The binder covers a patch of β-strands and an adjoining glycine-rich loop on its target, an AraC-type arabinose-binding/dimerisation domain-containing protein from Bacteroidota. Acidic and hydrophobic side chains lie side by side on this surface.

Target sequence: MKLHQKLSYISLGRGGYVIYHDDQGEIKFDYEFGGGDCVAIIFVPEPNHWHKQTGRNESERLQILTFVAQQAIRDKAPGCRYEISDKFIELVNSH

Starting design, an 89-residue minibinder: MELFSTIDRERGERLVLFYDPETRTFTLAWYPIGSTNDDDPIDSITGTAAELEAKADELLAERRRNGRRSSTALIKARYILRQAARYNQ

This is the structural model for those sequences.
Amino acid sequence: MKLHQKLSYISLGRGGYVIYHDDQGEIKFDYEFGGGDCVAIIFVPEPNHWHKQTGRNESERLQILTFVAQQAIRDKAPGCRYEISDKFIELVNSH
Amino acid sequence: MELFSTIDRERGERLVLFYDPETRTFTLAWYPIGSTNDDDPIDSITGTAAELEAKADELLAERRRNGRRSSTALIKARYILRQAARYNQ
């Protein structure tokens, strides 16, 4: 566990931003509330655009996105599962 | 060229987003579950990225006005179209 990783949130109605922080800086991801079993969708750079858009090493992408998903669940959507794909993190109700 | 596909659970259909680089137009198409892109779609809408983003917004707004749940499939498609409208010709 890295002691400097955290999230902050900006709410803009039906969506907003999830801002990831660590000792190297910040990454801002757009998000929106989903529909049906999907509680929220966080929009993320796909792997081949990750470094260009974030300045971070490609090898960090999954590690960072996993922290974002898990922390967002703890903060906003306890009991959800998450799915990470090339373009999205989805927070999904387990029921 | 298929850019994106997802299950539109509210319609029970497969939503696919296509891009045609020759005409620089996009198509949103709904297909039966289990079909391929070679089959005829149930519905389709073709236009520029901006036109289809606006149409997706309209469909989402209509659902809200009618008290229906939002559509994750349309939200994903709208975001991809929005990005294309900002960065494509």

The target's strands present D30, E32, F33, I41, F43, F88 and E90, while its loops contribute R14, K87 and the stretch G34, G35, G36, D37 and C38. The binder meets them mainly with its second helix. Each mutant is made from, and compared with, the parent sequence, meaning the best design so far. All structures and mutational effects are inferred from computer predictions of the interface, not measured.

## Mutant 1

Problem: What do S70→A in a binder loop and K76→P, R78→I and Y79→M in the second helix do together?

Solution: They are predicted to impair binding severely, leaving no reliable placement for the binder. In the parent sequence, K76 and R78 form salt bridges with target E90 and E32, respectively, and Y79 hydrogen-bonds to target D30. All three side chains are replaced, and proline may distort the helix, so no single cause can be identified.

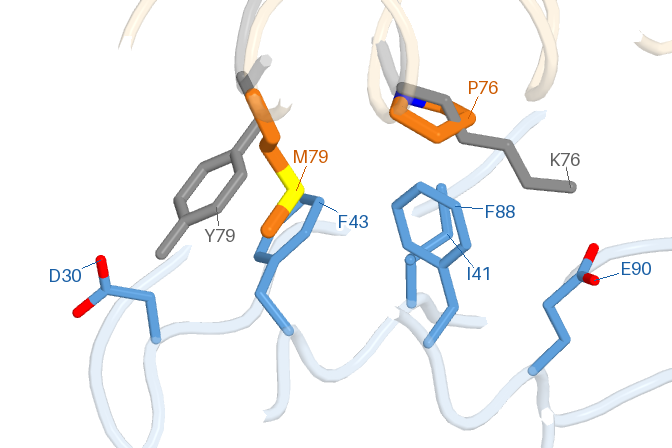
K76→P and Y79→M overlaid on the parent's pose near target D30, F43, F88 and E90, with old side chains gray, new ones orange and target residues blue. Here and below, any dashes link polar atoms that lie close in one sampled model; the text counts only contacts that most of the models share.

## Mutant 2

Problem: How does K76→R, which keeps the positive charge, fare?

Solution: It is expected to reduce affinity sharply. Lysine lies against target F88 and pairs with target E90, whereas arginine yields no dependable complex. Charge alone seems insufficient, perhaps because the broad guanidinium group fits poorly.

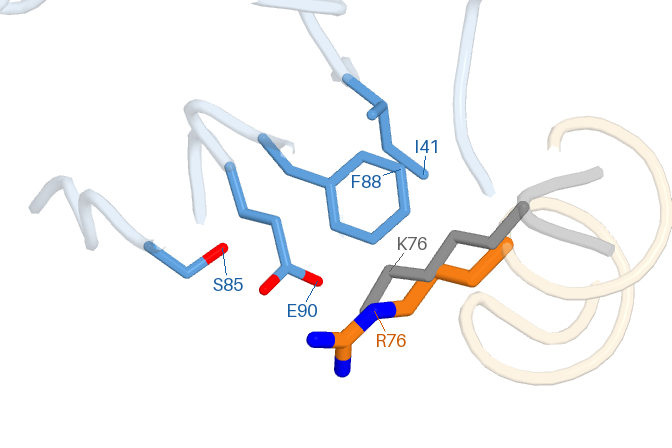
K76→R beside target I41, S85, F88 and E90.

## Mutant 3

Problem: What about an aromatic ring at the same position, K76→F?

Solution: This mutant is expected to be a much weaker binder, and its position on the target is uncertain. Phenylalanine could in principle rest against target F88, but it cannot replace the salt bridge to target E90.

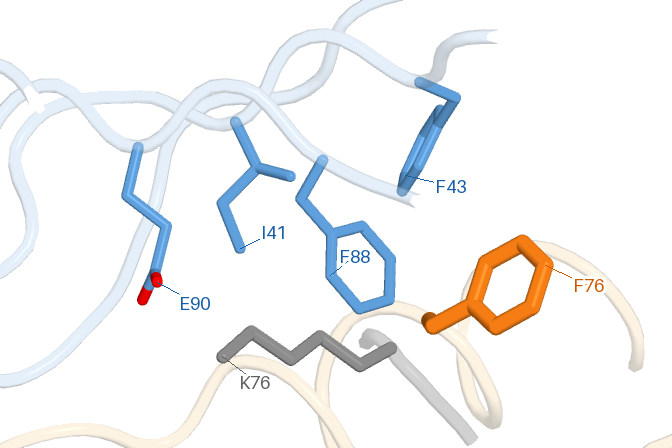
K76→F among target I41, F43, F88 and E90.

## Mutant 4

Problem: What happens when I75→Q puts a polar side chain on the second helix?

Solution: The mutation is predicted to improve binding and joins the parent sequence. Isoleucine rests against target E32, G34 and I41. Glutamine keeps the I41 contact while hydrogen-bonding to target E32 and the backbone of target F33, so its amide probably satisfies polar groups that isoleucine could not.

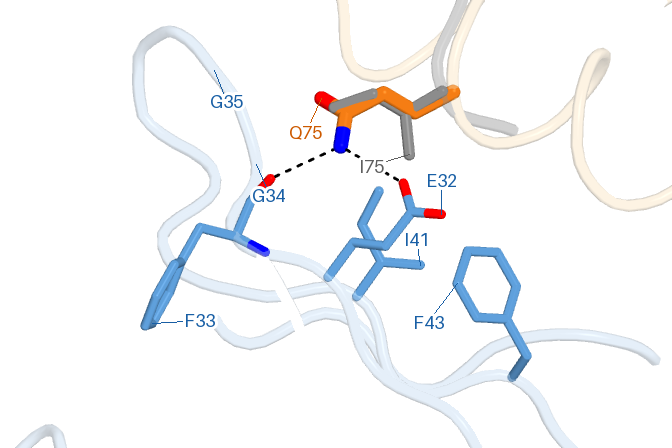
I75→Q with target E32, F33, G34 and I41.

## Mutant 5

Problem: How does the binder respond to a small polar residue, K76→S?

Solution: The change is computed to be highly unfavorable, and no trustworthy binding arrangement emerges. Serine is uncharged and probably too short to reproduce lysine's contacts with target F88 and E90.

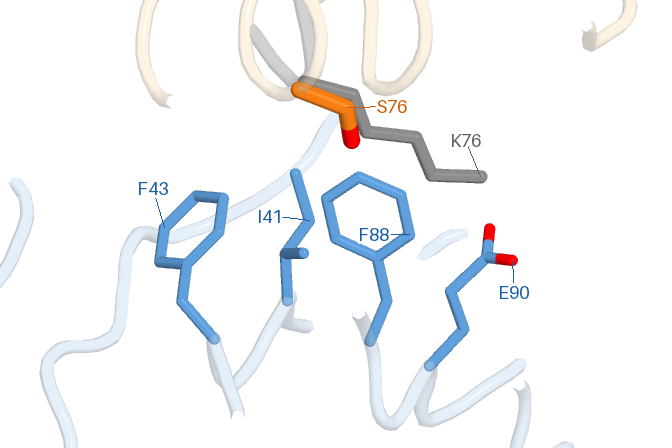
K76→S overlaid on the parent's pose near target F88 and E90.

## Mutant 6

Problem: What is the effect of R64→Y in the binder's first helix?

Solution: It is expected to reduce affinity greatly. Arginine touches target R14 despite their like charges. Tyrosine removes that repulsion but also the contact, and only grazes target G34 and G35. Binder T72 also loses its hydrogen bond to the target G35 backbone, and these losses may outweigh the electrostatic relief.

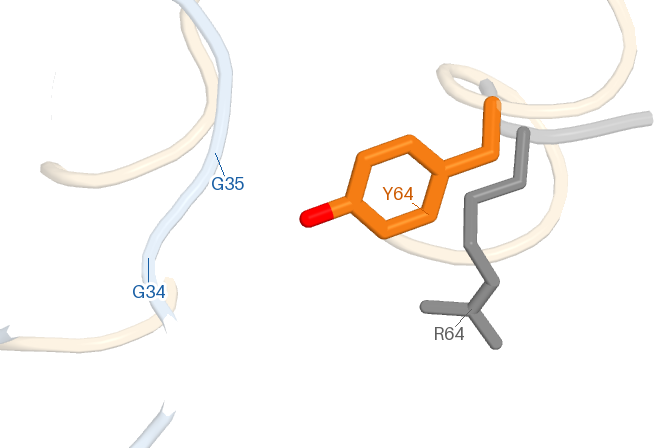
R64→Y near target G34 and G35, with the old binder overlaid on the new pose.

## Mutant 7

Problem: What does S70→L do in the loop before the second helix?

Solution: It is predicted to impair binding. Serine only brushes target G34 to G36. With leucine, a hydrogen bond forms between its backbone and that of target G36, but the bond from binder T72 to target G35 disappears, apparently a poor trade.

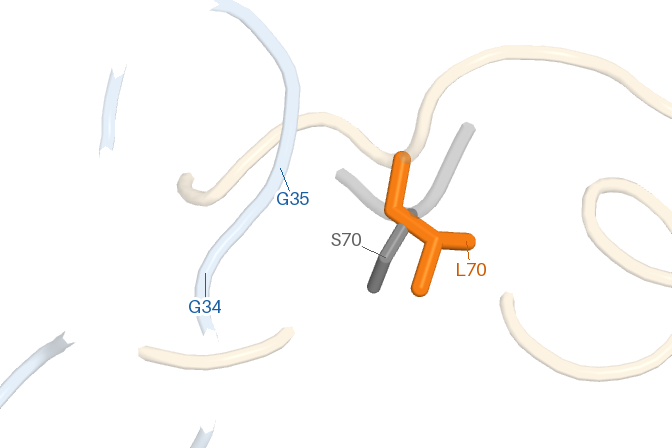
S70→L next to target G34 and G35.

## Mutant 8

Problem: How does L3→I in the binder's first strand fare alongside S70→P, T72→S and Q75→I?

Solution: A much weaker binder is expected. Positions 3 and 70 remain at the fringe of the interface. S72 keeps the hydrogen bond to target G35 but loses threonine's packing against target C38 and I41, while I75 gives up the hydrogen bonds to target E32 and F33. Both losses plausibly contribute, though this mutant cannot separate them.

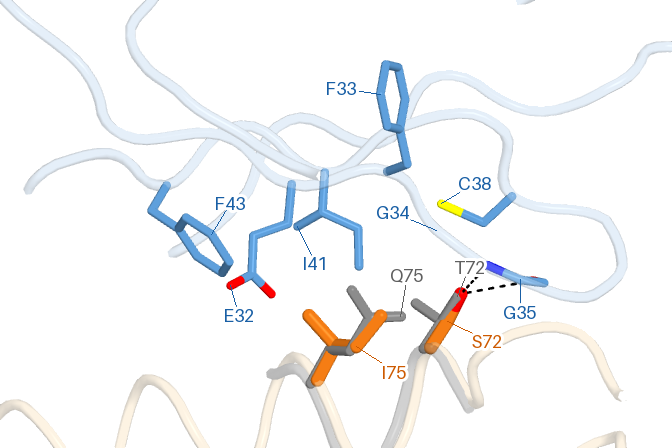
Q75→I and T72→S facing target E32, F33, G35, C38 and I41.

## Mutant 9

Problem: What does K76→R do now that the binder carries Q75?

Solution: It is again computed to be strongly unfavorable, with no credible docking. Glutamine next door evidently does not compensate for disturbing lysine's fit against target F88 and E90.

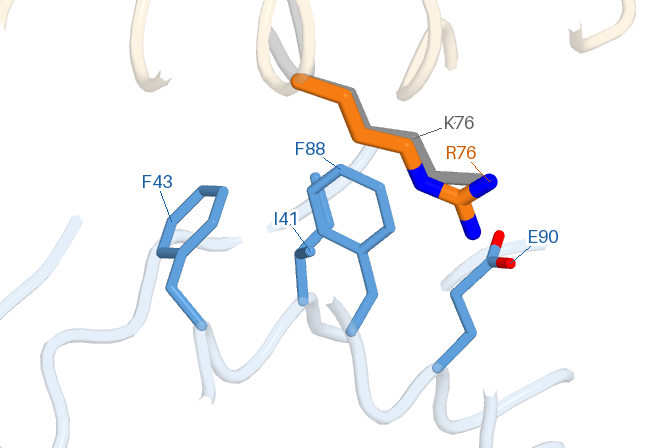
K76→R overlaid on the parent's pose beside target I41, F43, F88 and E90.

## Mutant 10

Problem: What follows from A50→E in the first helix, combined with Q75→L, K76→Y and Y79→H?

Solution: The set is predicted to impair binding badly, and the binder cannot be placed with confidence. A50 has no consistent contact with the target. The other mutations replace the polar partners of target E32, F33, E90 and D30, a likelier explanation.

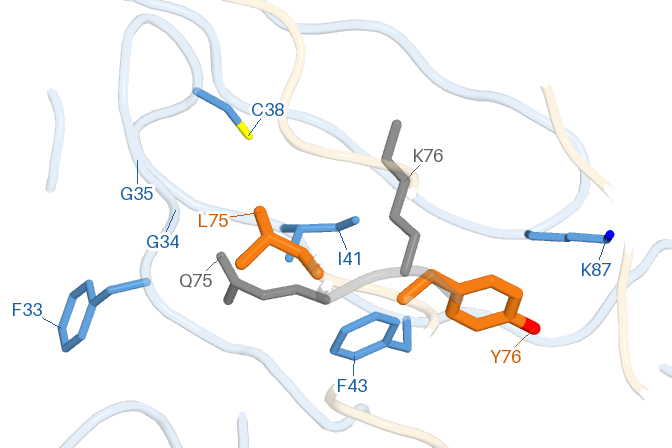
Q75→L and K76→Y near target F33, C38, I41 and F43.

## Mutant 11

Problem: What is the joint effect of R64→Y, the loop mutations R69→Q and S70→P, and Y79→W?

Solution: Together they are expected to enhance affinity, and all four enter the parent sequence. Y64 now lies against target R14 without charge repulsion. Where R69 simply touched target G36, Q69 hydrogen-bonds to its backbone and contacts target G35. P70 settles onto target G34 and G35, possibly stiffening the binder's loop. W79 still covers target D30 and F43, though without tyrosine's hydrogen bond.

Elsewhere, binder R9 gains a salt bridge to target D37, and binder R82 loses one to target E32. No mutation can take sole credit, and the contrast with R64→Y alone suggests that context matters.

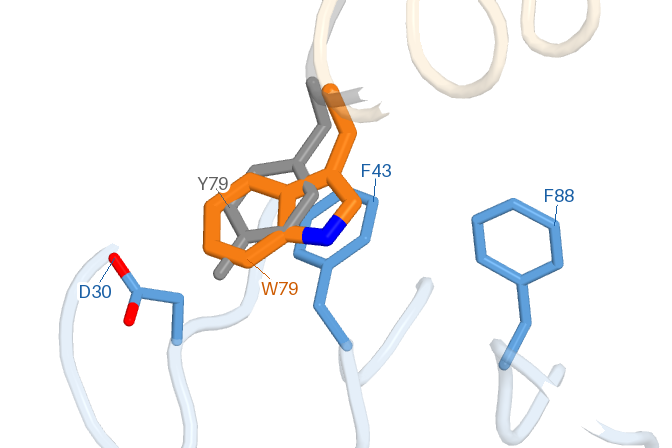
Y79→W with target D30, F43 and F88.

## Mutant 12

Problem: How does L3→Y in the first strand affect the design?

Solution: Predicted binding is essentially unchanged, so the parent sequence keeps L3. Neither side chain engages the target steadily. The salt bridge from binder R9 to target D37 vanishes, which suggests it contributes little.

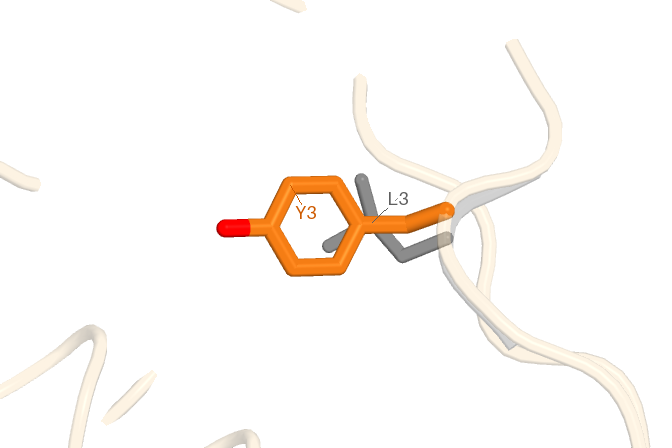
L3→Y, with no target residue near enough to be drawn.

## Mutant 13

Problem: What happens when Q75→L swaps the amide for a hydrocarbon of similar size?

Solution: The mutant is expected to be a weaker binder. Leucine still touches target I41 but cannot hydrogen-bond to target E32 or F33, which supports a role for those bonds. The pairing of binder R9 with target D37 and the contact of binder P70 with target G35 are also lost.

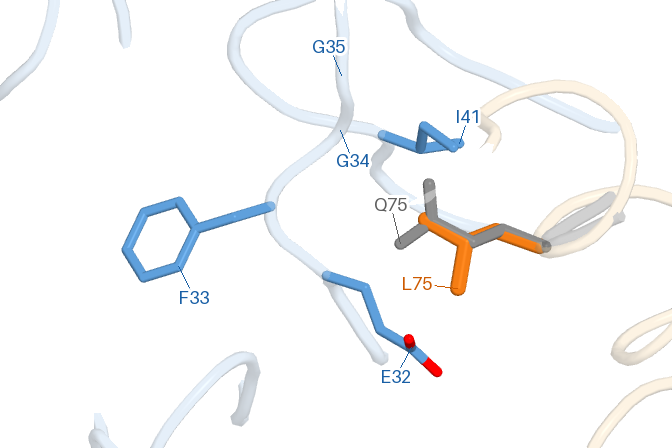
Q75→L beside target E32, F33 and I41.

## Mutant 14

Problem: How do the loop mutations E10→N and P70→S fare with K76→A and W79→D?

Solution: They are computed to be very unfavorable, leaving the complex ill-defined. E10 is peripheral, but the other mutations remove side chains that cover the target's glycine-rich loop, F88, E90 and F43. Aspartate at 79 might also be repelled by target D30.

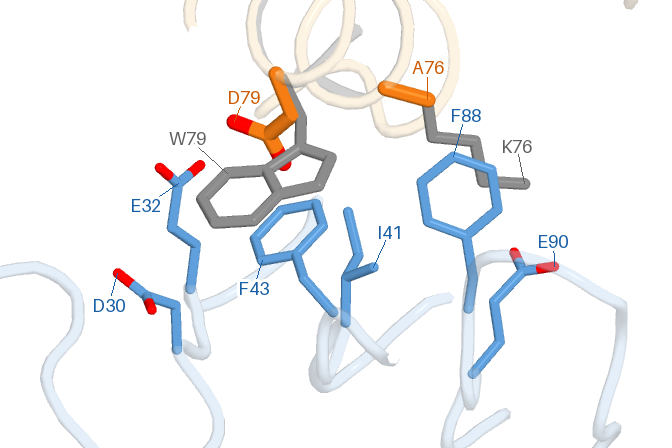
K76→A and W79→D overlaid on the parent's pose near target D30, F43, F88 and E90.

## Mutant 15

Problem: What does T72→I, an exchange between β-branched residues, do in the second helix?

Solution: It is expected to reduce affinity drastically, with no convincing bound structure. Threonine hydrogen-bonds to the target G35 backbone while nestling against target C38 and I41. Isoleucine lacks the hydroxyl and may be too large for the space.

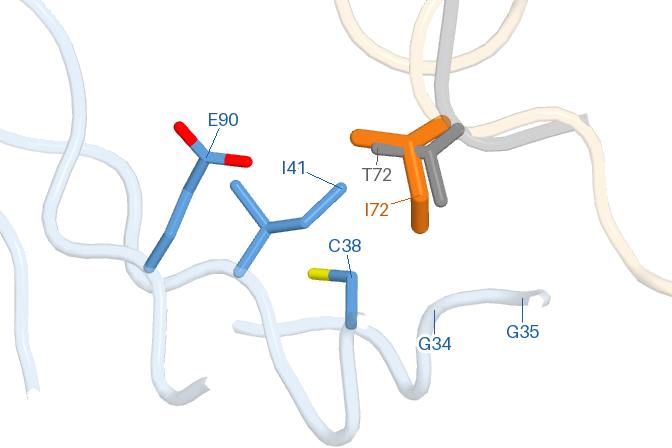
T72→I overlaid on the parent's pose near target G35, C38 and I41.

## Mutant 16

Problem: How does Q75→Y, another side chain able to hydrogen-bond, compare?

Solution: Tyrosine is predicted to impair binding heavily, and the binder's placement becomes unreliable. Its long, rigid ring probably cannot meet target E32 and the target F33 backbone as glutamine's flexible amide does.

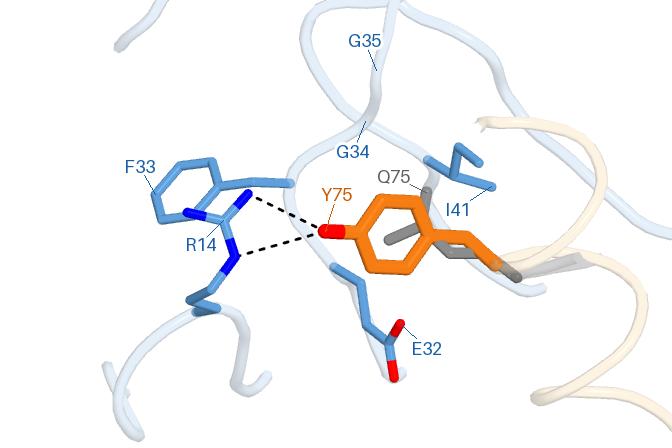
Q75→Y among target R14, E32, F33 and I41.

## Mutant 17

Problem: What results from combining Y64→M, T72→Y, Q75→L and K76→Y?

Solution: This is expected to be a far weaker binder, with no well-defined position on the target. It loses the ring that meets target R14 and the polar side chains that engage target G35, E32, F33 and E90. The new tyrosines may also crowd the interface, but the individual effects are unknown.

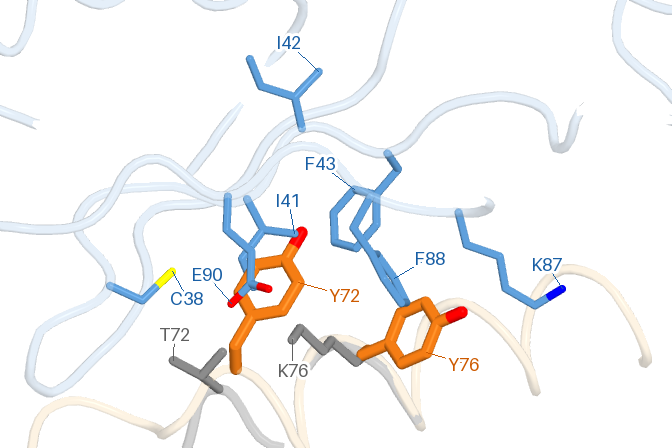
T72→Y and K76→Y overlaid on the parent's pose near target C38, I41, F88 and E90.

## Mutant 18

Problem: What does I80→V, which shortens a second-helix side chain by one carbon, do?

Solution: The mutation is computed to be favorable and is kept. Both isoleucine and valine lie against target K87, so the contacts do not explain the gain.

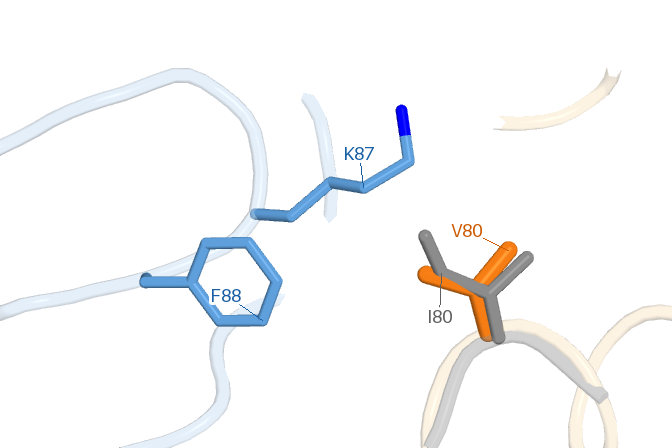
I80→V next to target K87 and F88.

## The resulting design

The best design overall is mutant 18, which carries R64→Y, R69→Q, S70→P, I75→Q, Y79→W and I80→V. Its interface is modelled with confidence, and it is expected to be a much stronger binder than the starting design.

Final sequence: MELFSTIDRERGERLVLFYDPETRTFTLAWYPIGSTNDDDPIDSITGTAAELEAKADELLAERYRNGRQPSTALQKARWVLRQAARYNQ

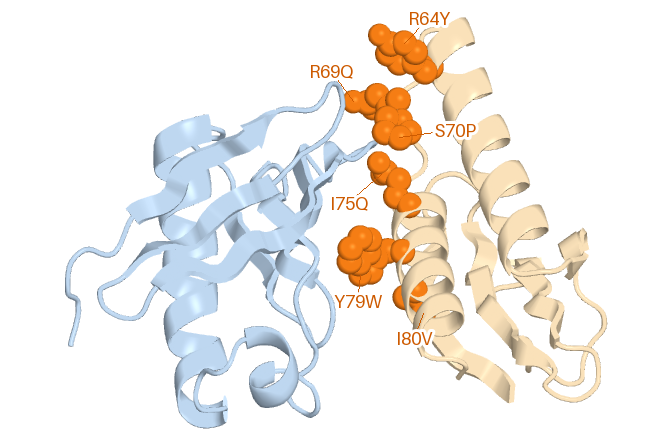
The whole final complex, with the target pale blue, the binder pale orange and the side chains that differ from the start as orange spheres.

## What the target wants

The predictions favor a helix anchored by binder T72, Q75 and K76, each combining a polar interaction with packing. Threonine offers a hydroxyl to the target G35 backbone while fitting against target C38 and I41. Glutamine hydrogen-bonds to target E32 and F33 while touching I41. Lysine lies along target F88 and pairs with E90.

Around this core, the favored design has aromatic residues at 64 and 79, facing target R14 and F43, and Q69 and P70 against the target's glycine-rich loop, though these four are supported only as a set. Valine is preferred to isoleucine at 80. Binder F4 on target F88 and the salt bridge from binder R78 to target E32 also appear in the final interface, but neither is tested alone.

The predictions argue against replacing binder K76, even with arginine, against hydrophobic or aromatic residues at 72 and 75, and against changes elsewhere that cost T72 its hydrogen bond to the target's backbone.